The target is a DUF3850 domain-containing protein from Bacillus: MIVHHLKILPEEFEAISKGAAEVTVSENIYKAKDVLCLHEWKGECTKRVIEVLVLDRRQSLTPGLIVLKIEKMKEGENNSDLFK

The starting design is a helical minibinder of 94 residues: DSEEEDRIILQFQRYFRSKGGDVYEIVLEVIQRNDFSEDNLADLIQSAVQYLRFAGEDARDIVRRLGRVMREAGVPEDVVRSVVRILEEKLENQ

Computed backbone of the complex, before any changes:
Amino acid sequence: MIVHHLKILPEEFEAISKGAAEVTVSENIYKAKDVLCLHEWKGECTKRVIEVLVLDRRQSLTPGLIVLKIEKMKEGENNSDLFK
Amino acid sequence: DSEEEDRIILQFQRYFRSKGGDVYEIVLEVIQRNDFSEDNLADLIQSAVQYLRFAGEDARDIVRRLGRVMREAGVPEDVVRSVVRILEEKLENQ
Repeated sequence: MIVHHLKILPEEFEAISKGAAEVTVSENIYKAKDVLCLHEWKGECTKRVIEVLVLDRRQSLTPGLIVLKIEKMKEGENNSDLFK
Repeated sequence: DSEEEDRIILQFQRYFRSKGGDVYEIVLEVIQRNDFSEDNLADLIQSAVQYLRFAGEDARDIVRRLGRVMREAGVPEDVVRSVVRILEEKLENQ
């Protein structure tokens, strides 16, 4: 499982928050079972982040784009067990 | 086990977002406190690469510095070289 970090526009962030099942990306580095950390971006990253699990990927009808099937993960607390 | 190591990788990434700090020192500490398999160590390191690239650091500098972190953490040299090779191959394909 690899965790990736992406910037997304507020409109896309809202759609994913409401249960959108797909996101379009421009790189072919994302695999099933990876996690995407999606950072809302308004000219800079805001403090809003959504974590999604990659379920599958397919080529977009638009050349150079990949469509990822995603599932929103539950938000977790930072686990201070890593550090005392 | 593999599920627990995945959970640690995810919690580690969440820690960066909330606390900040020196990613390389945090990776060092995570490796030292946990007994990662080679595969899950590679996943941890690749996740750190993705975060550090997102933060704007140069990919080749990232790979070099993470190689040093693994050595400092006591990762056997053959494992370090295996992981670094994976990172370098991914850079060539991007």

The site comprises the target's N-terminal segment from Met1 to Lys7, strand residues including Cys37, His39 and Glu51, and loop residues including Phe83. Binder helix 3 lies along the N-terminal segment, helix 1 reaches from Met1 to Glu51, and helix 2 meets Phe83. All structures and outcomes here are computed, and none is measured. Each round is compared with the baseline, the best design up to that point.

In round 1, predicted binding by the Q50S+K90N variant far surpasses that of the starting design. On helix 3, Gln50 rests against target His4, whereas the shorter Ser50 hydrogen-bonds to the backbone of target His5. On helix 5, Lys90 sits near the like-charged target Lys31, while neutral Asn90 makes no persistent contact. Both the new hydrogen bond and relief of repulsion may contribute. The pair enters the baseline.

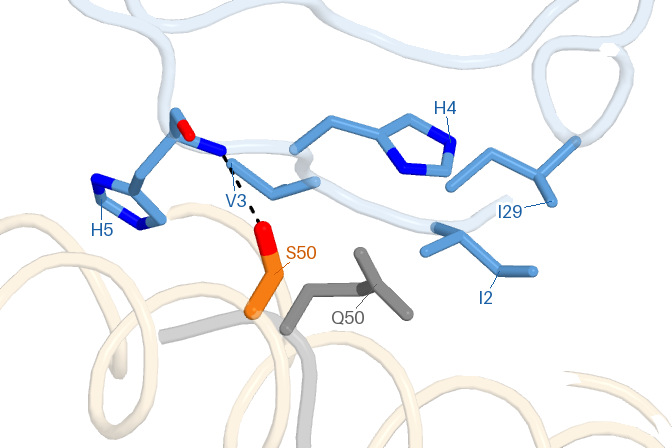
Q50S is shown near target His4 and His5, with the old side chain gray, the new one orange and target residues blue. Here and below, any dashes link polar atoms that lie close in one sampled model; the discussion ignores those that don't recur across predictions.

Round 2 tests L10F+F54Y, and predicted affinity is neither raised nor lowered. Binder Leu10 only grazes the target, while Phe10 settles against target Val35, Glu51 and Met73. Binder Tyr54 keeps the ring's contacts with target His5, Lys7 and His39 and adds hydrogen bonds to His39 and Trp41. The extra contacts bring no evident net benefit, and the baseline stands.

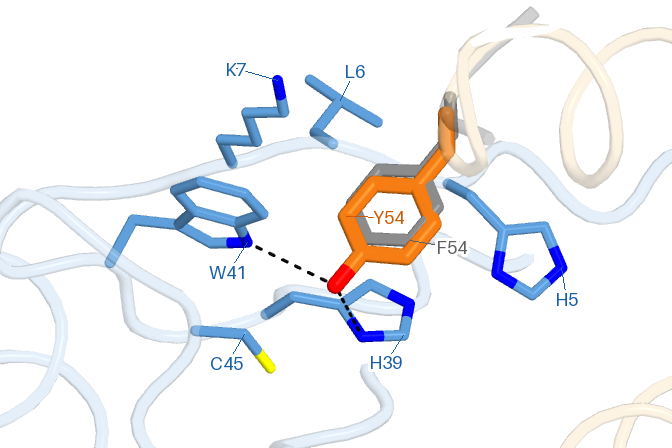
F54Y is shown with target His5, Lys7, His39 and Trp41.

Given S47V+F54N in round 3, the binder is expected to bind far worse. The variant cannot be placed reliably on the target. Valine lacks the hydroxyl with which binder Ser47 can bond to the backbone of target Val3, and asparagine lacks the ring that binder Phe54 lays against target His5, Lys7 and His39. Either loss could be responsible, and both mutations are dropped.

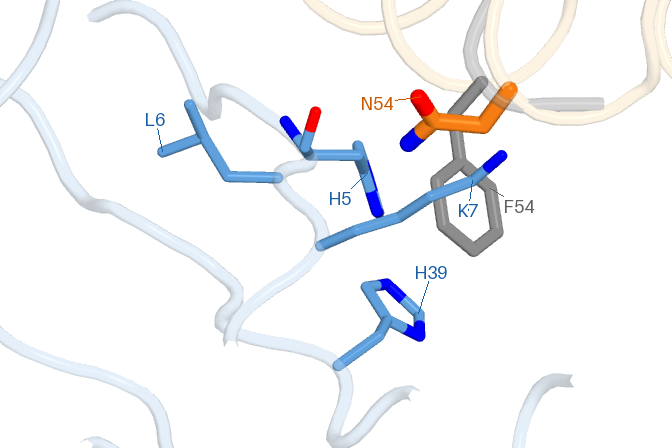
F54N is overlaid on the baseline pose near target His5, Lys7 and His39.

If the binder undergoes R33K, as in round 4, the complex is predicted to form about as readily. Arg33 on helix 2 hydrogen-bonds to the backbone of target Phe83 and Lys84. Lysine retains the bond and the packing at Phe83, suggesting that the bond to Lys84 adds little. The baseline keeps arginine.

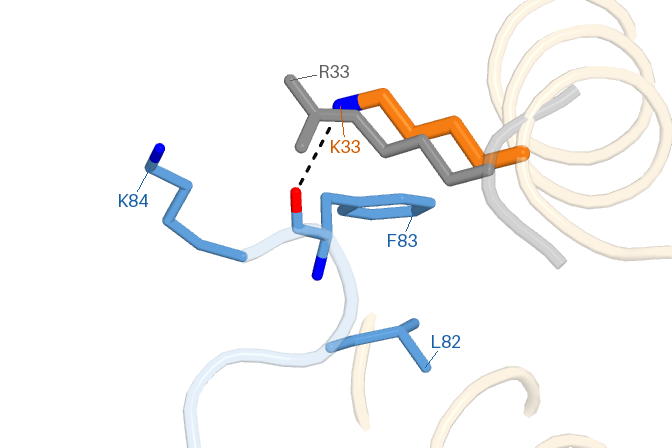
R33K is shown beside target Leu82, Phe83 and Lys84.

In the I8Y+Q46M variant of round 5, modelled binding is weaker than in the baseline. Binder Ile8 touches target Leu82, a hydrophobic contact that Tyr8 does not maintain. Binder Met46 lies against target Ile2 as glutamine does, and binder Val30 gains contact with target Phe83. The cost could arise at either mutated position, and neither mutation is kept.

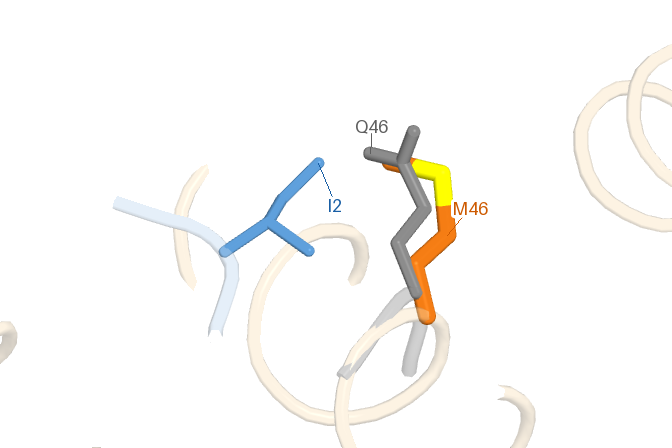
Q46M is shown beside target Ile2.

In round 6, computed binding by Y51D+Q94K trails that of the baseline. Binder Asp51 still touches target His5, but offers a small charged group in place of a broad aromatic face. At the binder's C terminus, Lys94 loses a marginal contact with target Glu27. The missing ring seems the likelier cause, though it is not tested alone. The pair is set aside.

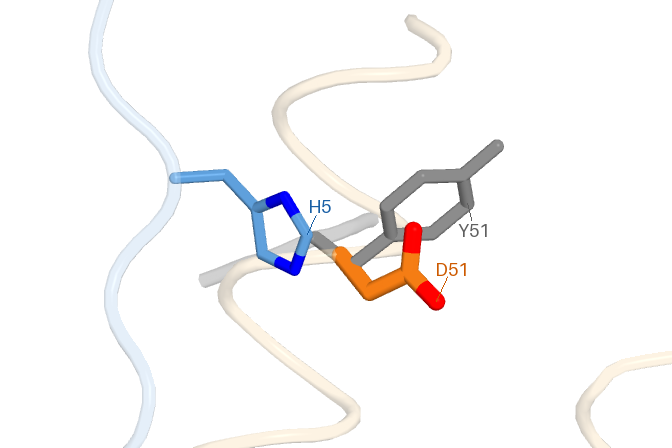
Y51D is shown beside target His5.

Round 7 introduces L10I, which leaves predicted affinity about level. On helix 1, Ile10 sits more closely against target Met1 and Val35 than leucine does. Meanwhile, binder Gln11 loses target Leu82 and binder Arg17 loses target Val49. These small shifts may offset one another, and Leu10 stays.

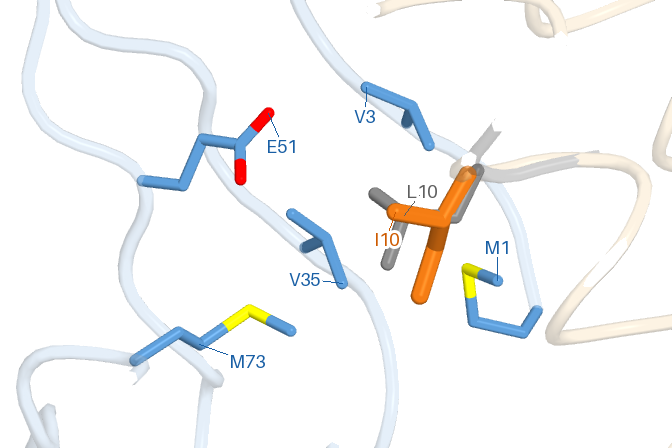
L10I is shown among target Met1, Val3, Val35, Glu51 and Met73.

Given I8L+R33K in round 8, the binder is expected to bind much as before. Binder Leu8 only brushes target Leu82, and binder Lys33 this time holds no lasting contact with target Ph83 or Lys84. Loosening both attachments has little effect, which suggests that neither is essential. The baseline is unchanged.

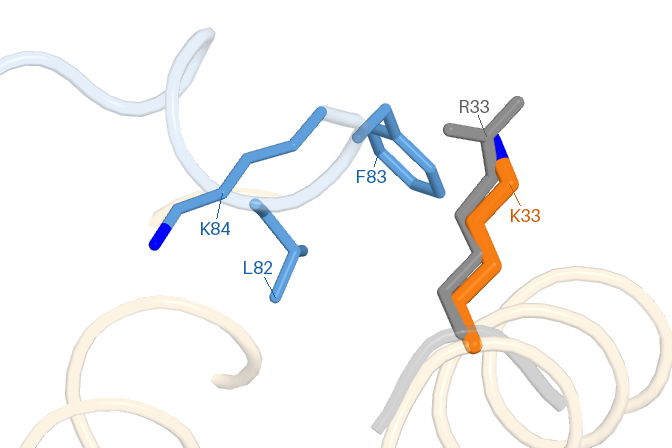
R33K is shown near target Leu82, Phe83 and Lys84.

With D6V+E29L in round 9, the modelled complex forms about as readily as the baseline complex. Binder Val6 lies against target Met1 as aspartate does, so that contact apparently needs no charge. Binder Leu29 gives up the contact of Glu29 with target Phe83, and binder Arg17 loses target Val49. Neither mutation is retained.

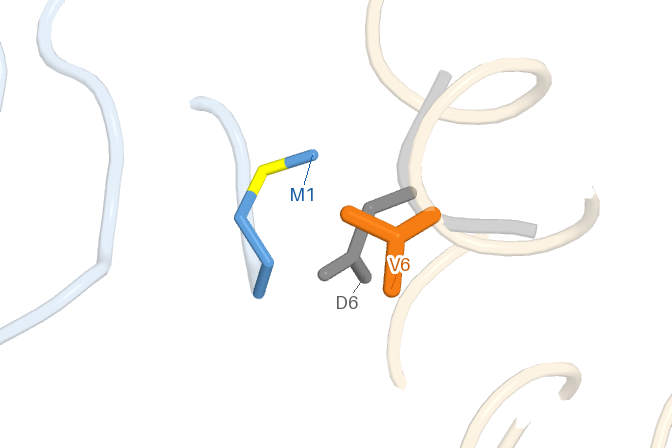
D6V is shown beside target Met1.

In the F12L variant of round 10, predicted binding is stronger than in the baseline. Both phenylalanine and leucine at this helix 1 position contact target Leu82, so the contacts do not explain the gain. The smaller aliphatic side chain may fit better there or within the binder itself. F12L joins Q50S+K90N in the baseline.

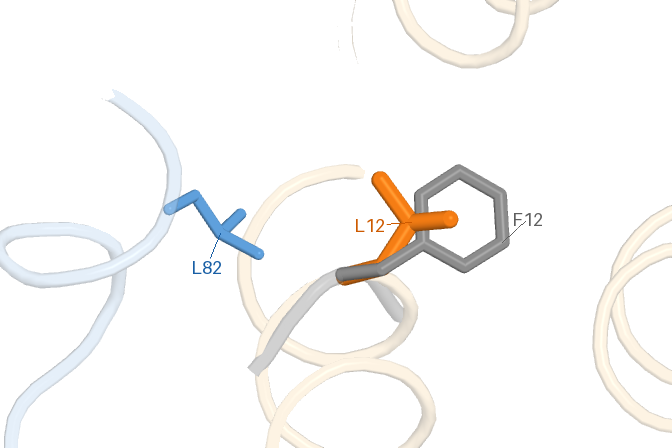
F12L is shown beside target Leu82.

In round 11, computed binding by D1S resembles that of the baseline. The binder's first residue lies in a loop and has no stable contact with the target as either aspartate or serine. Binder Gln11 loses target Leu82 without apparent cost. The mutation is not kept.

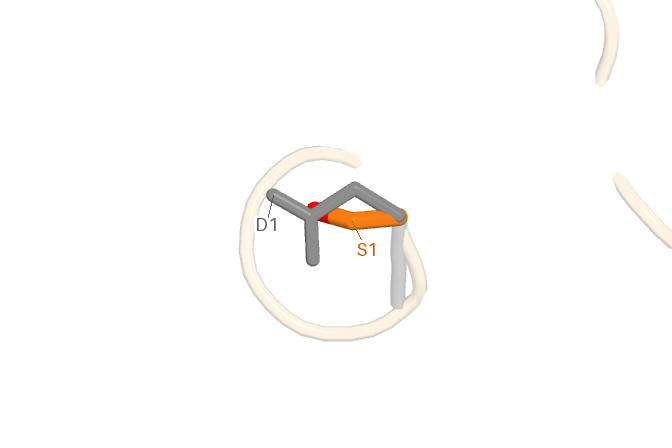
D1S is shown with no target residue near enough to draw.

Round 12 tests F54D, and predicted affinity is sharply lowered. No dependable bound arrangement emerges. Aspartate might seem a suitable partner for target Lys7, but it removes the aromatic surface that binder Phe54 presents to that residue, His5 and His39. Together with the tolerated tyrosine and the unfavorable asparagine variant, this single mutation points to a need for a ring. Phe54 stays.

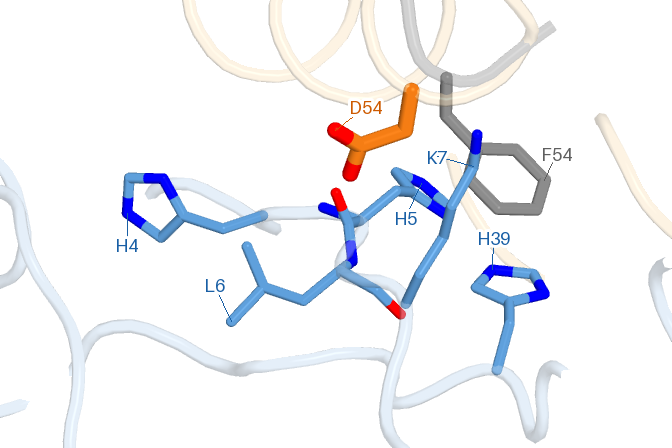
F54D is overlaid on the baseline pose near target His5, Lys7 and His39.

Given Y15V+Q46W in round 13, the binder is expected to bind worse. Binder Tyr15 spans target Leu82 and Phe83, whereas the shorter valine reaches only Leu82. Binder Trp46 remains on target Ile2, adding bulk but no new partner. Elsewhere, binder Val30 gains target Phe83 and binder Gln11 loses target Leu82. Reduced coverage at position 15 or crowding at 46 could explain the decline, and both mutations are dropped.

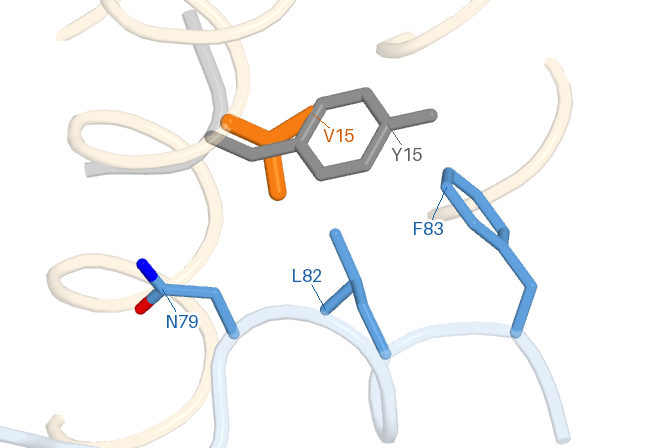
Y15V is shown with target Asn79, Leu82 and Phe83.

If the binder undergoes Q11G+E29R, as in round 14, the complex is predicted to form about as readily. Binder Gly11 gives up target Leu82, and both it and Arg29 merely skim target Phe83. Binder Leu12 and Val30 pick up Phe83 as Arg33 ceases to rest on it, while binder Tyr15 shifts from target Leu82 to Ser80. The target's C-terminal loop seems to accept several arrangements. The baseline stands.

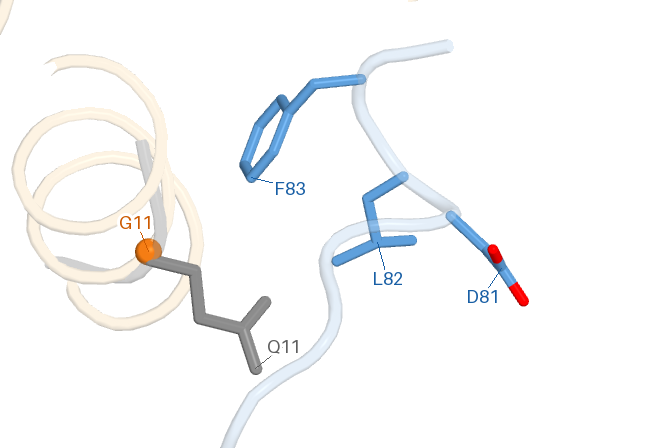
Q11G is shown with target Asp81, Leu82 and Phe83.

In the S50A variant of round 15, modelled binding is weaker than in the baseline. Without the hydroxyl, binder Ala50 cannot hydrogen-bond to the backbone of target His5 and makes only glancing contact with that strand. Binder Phe54 gains target Cys45, but binder Arg17 loses target His39 and Val49, and binder Gln11 loses target Leu82. The result supports a contribution from the hydrogen bond, and Ser50 stays.

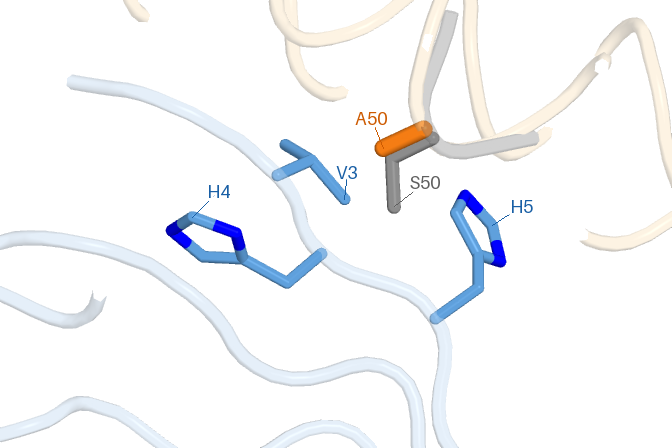
S50A is shown with target Val3, His4 and His5.

In round 16, predicted binding by Q11M+S50W falls far behind that of the baseline. The variant has no reliable placement, so its contacts are unknown. Tryptophan removes the serine hydroxyl and is probably too large to sit so close to the target backbone at His5. Binder position 11, beside target Leu82, accepts glycine in round 14, which makes S50W the likelier cause. Neither mutation is kept.

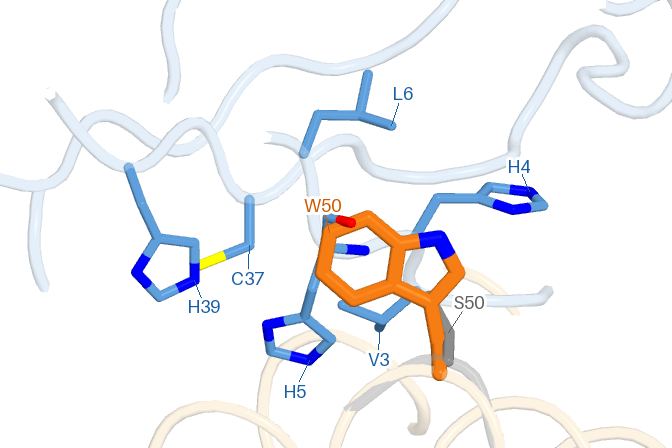
S50W is overlaid on the baseline pose near target Val3, His4, His5 and His39.

Round 17 introduces L91Y+E92V, and predicted affinity is raised. On helix 5, Tyr91 reaches target Ile29, a hydrophobic loop residue that Leu91 does not engage. Binder position 92 has no regular partner before or after. Binder Arg53 also gains a salt bridge with target Glu27, while binder Arg17 and Phe54 settle against target Glu51 and Cys45, respectively. The tyrosine plausibly extends the interface, although an indirect effect of Val92 cannot be excluded. Both enter the baseline.

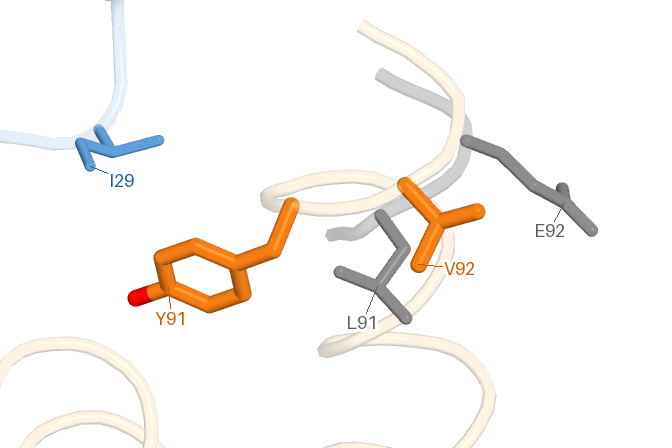
L91Y+E92V is shown with target Ile29.

Given R14K+E29V in round 18, the binder is expected to bind about as well. Binder Lys14 loses the arginine's salt bridge to target Glu51 and only grazes target Asn78, while binder Val29 closes on target Phe83. Binder Arg17 loses target Cys37, His39 and Val49, but binder Leu10 and Gln13 gain packing with target Val35 and His5, perhaps in compensation. The baseline is unchanged.

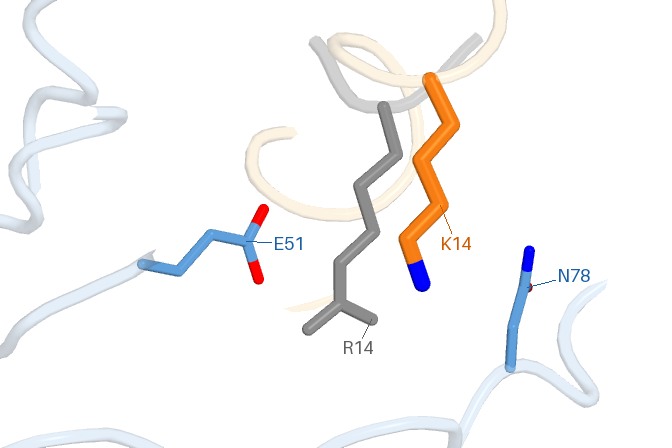
R14K is shown with target Glu51 and Asn78.

The best design overall carries F12L+Q50S+K90N+L91Y+E92V and is predicted, with a confidently modelled interface, to bind far better than the start: DSEEEDRIILQLQRYFRSKGGDVYEIVLEVIQRNDFSEDNLADLIQSAVSYLRFAGEDARDIVRRLGRVMREAGVPEDVVRSVVRILEENYVNQ

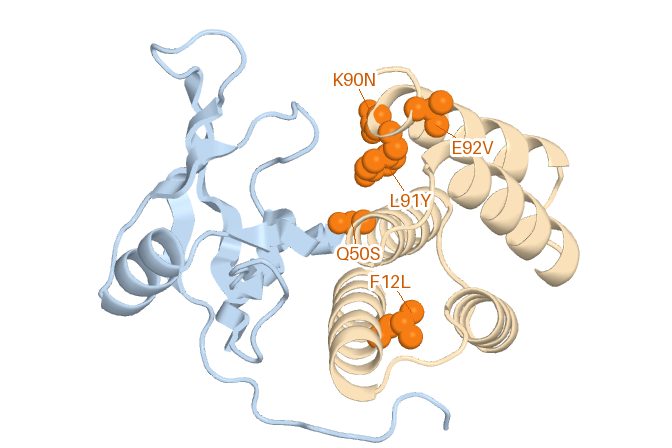
The final complex is shown with the target pale blue, the binder pale orange and side chains that differ from the start as orange spheres.

The predictions favor a binder whose helix 3 hydrogen-bonds along the target's N-terminal backbone, with binder Asp43, Ser47 and Ser50 meeting target Met1, Val3 and His5. The clearest preferences are a small hydroxyl-bearing side chain at binder position 50 and an aromatic ring at 54, facing target His5, Lys7 and His39. Paired mutations argue less directly for keeping binder Tyr15, Gln46, Ser47 and Tyr51, and an aliphatic residue at 8.

Around this core, they favor leucine over phenylalanine at binder position 12, beside target Leu82, and a helix 5 carrying Asn90, Tyr91 and Val92, of which the first two finally touch target Ile29. Binder Arg14 and Arg17 pair with target Glu51, although the Arg14 bridge appears replaceable. Binder positions 1, 6, 10, 11, 29 and 33 tolerate some change without evident gain. The changes to avoid are small polar or acidic residues in place of the helix 3 rings, loss of the Ser50 hydroxyl and, probably, bulky side chains against the target's first strand.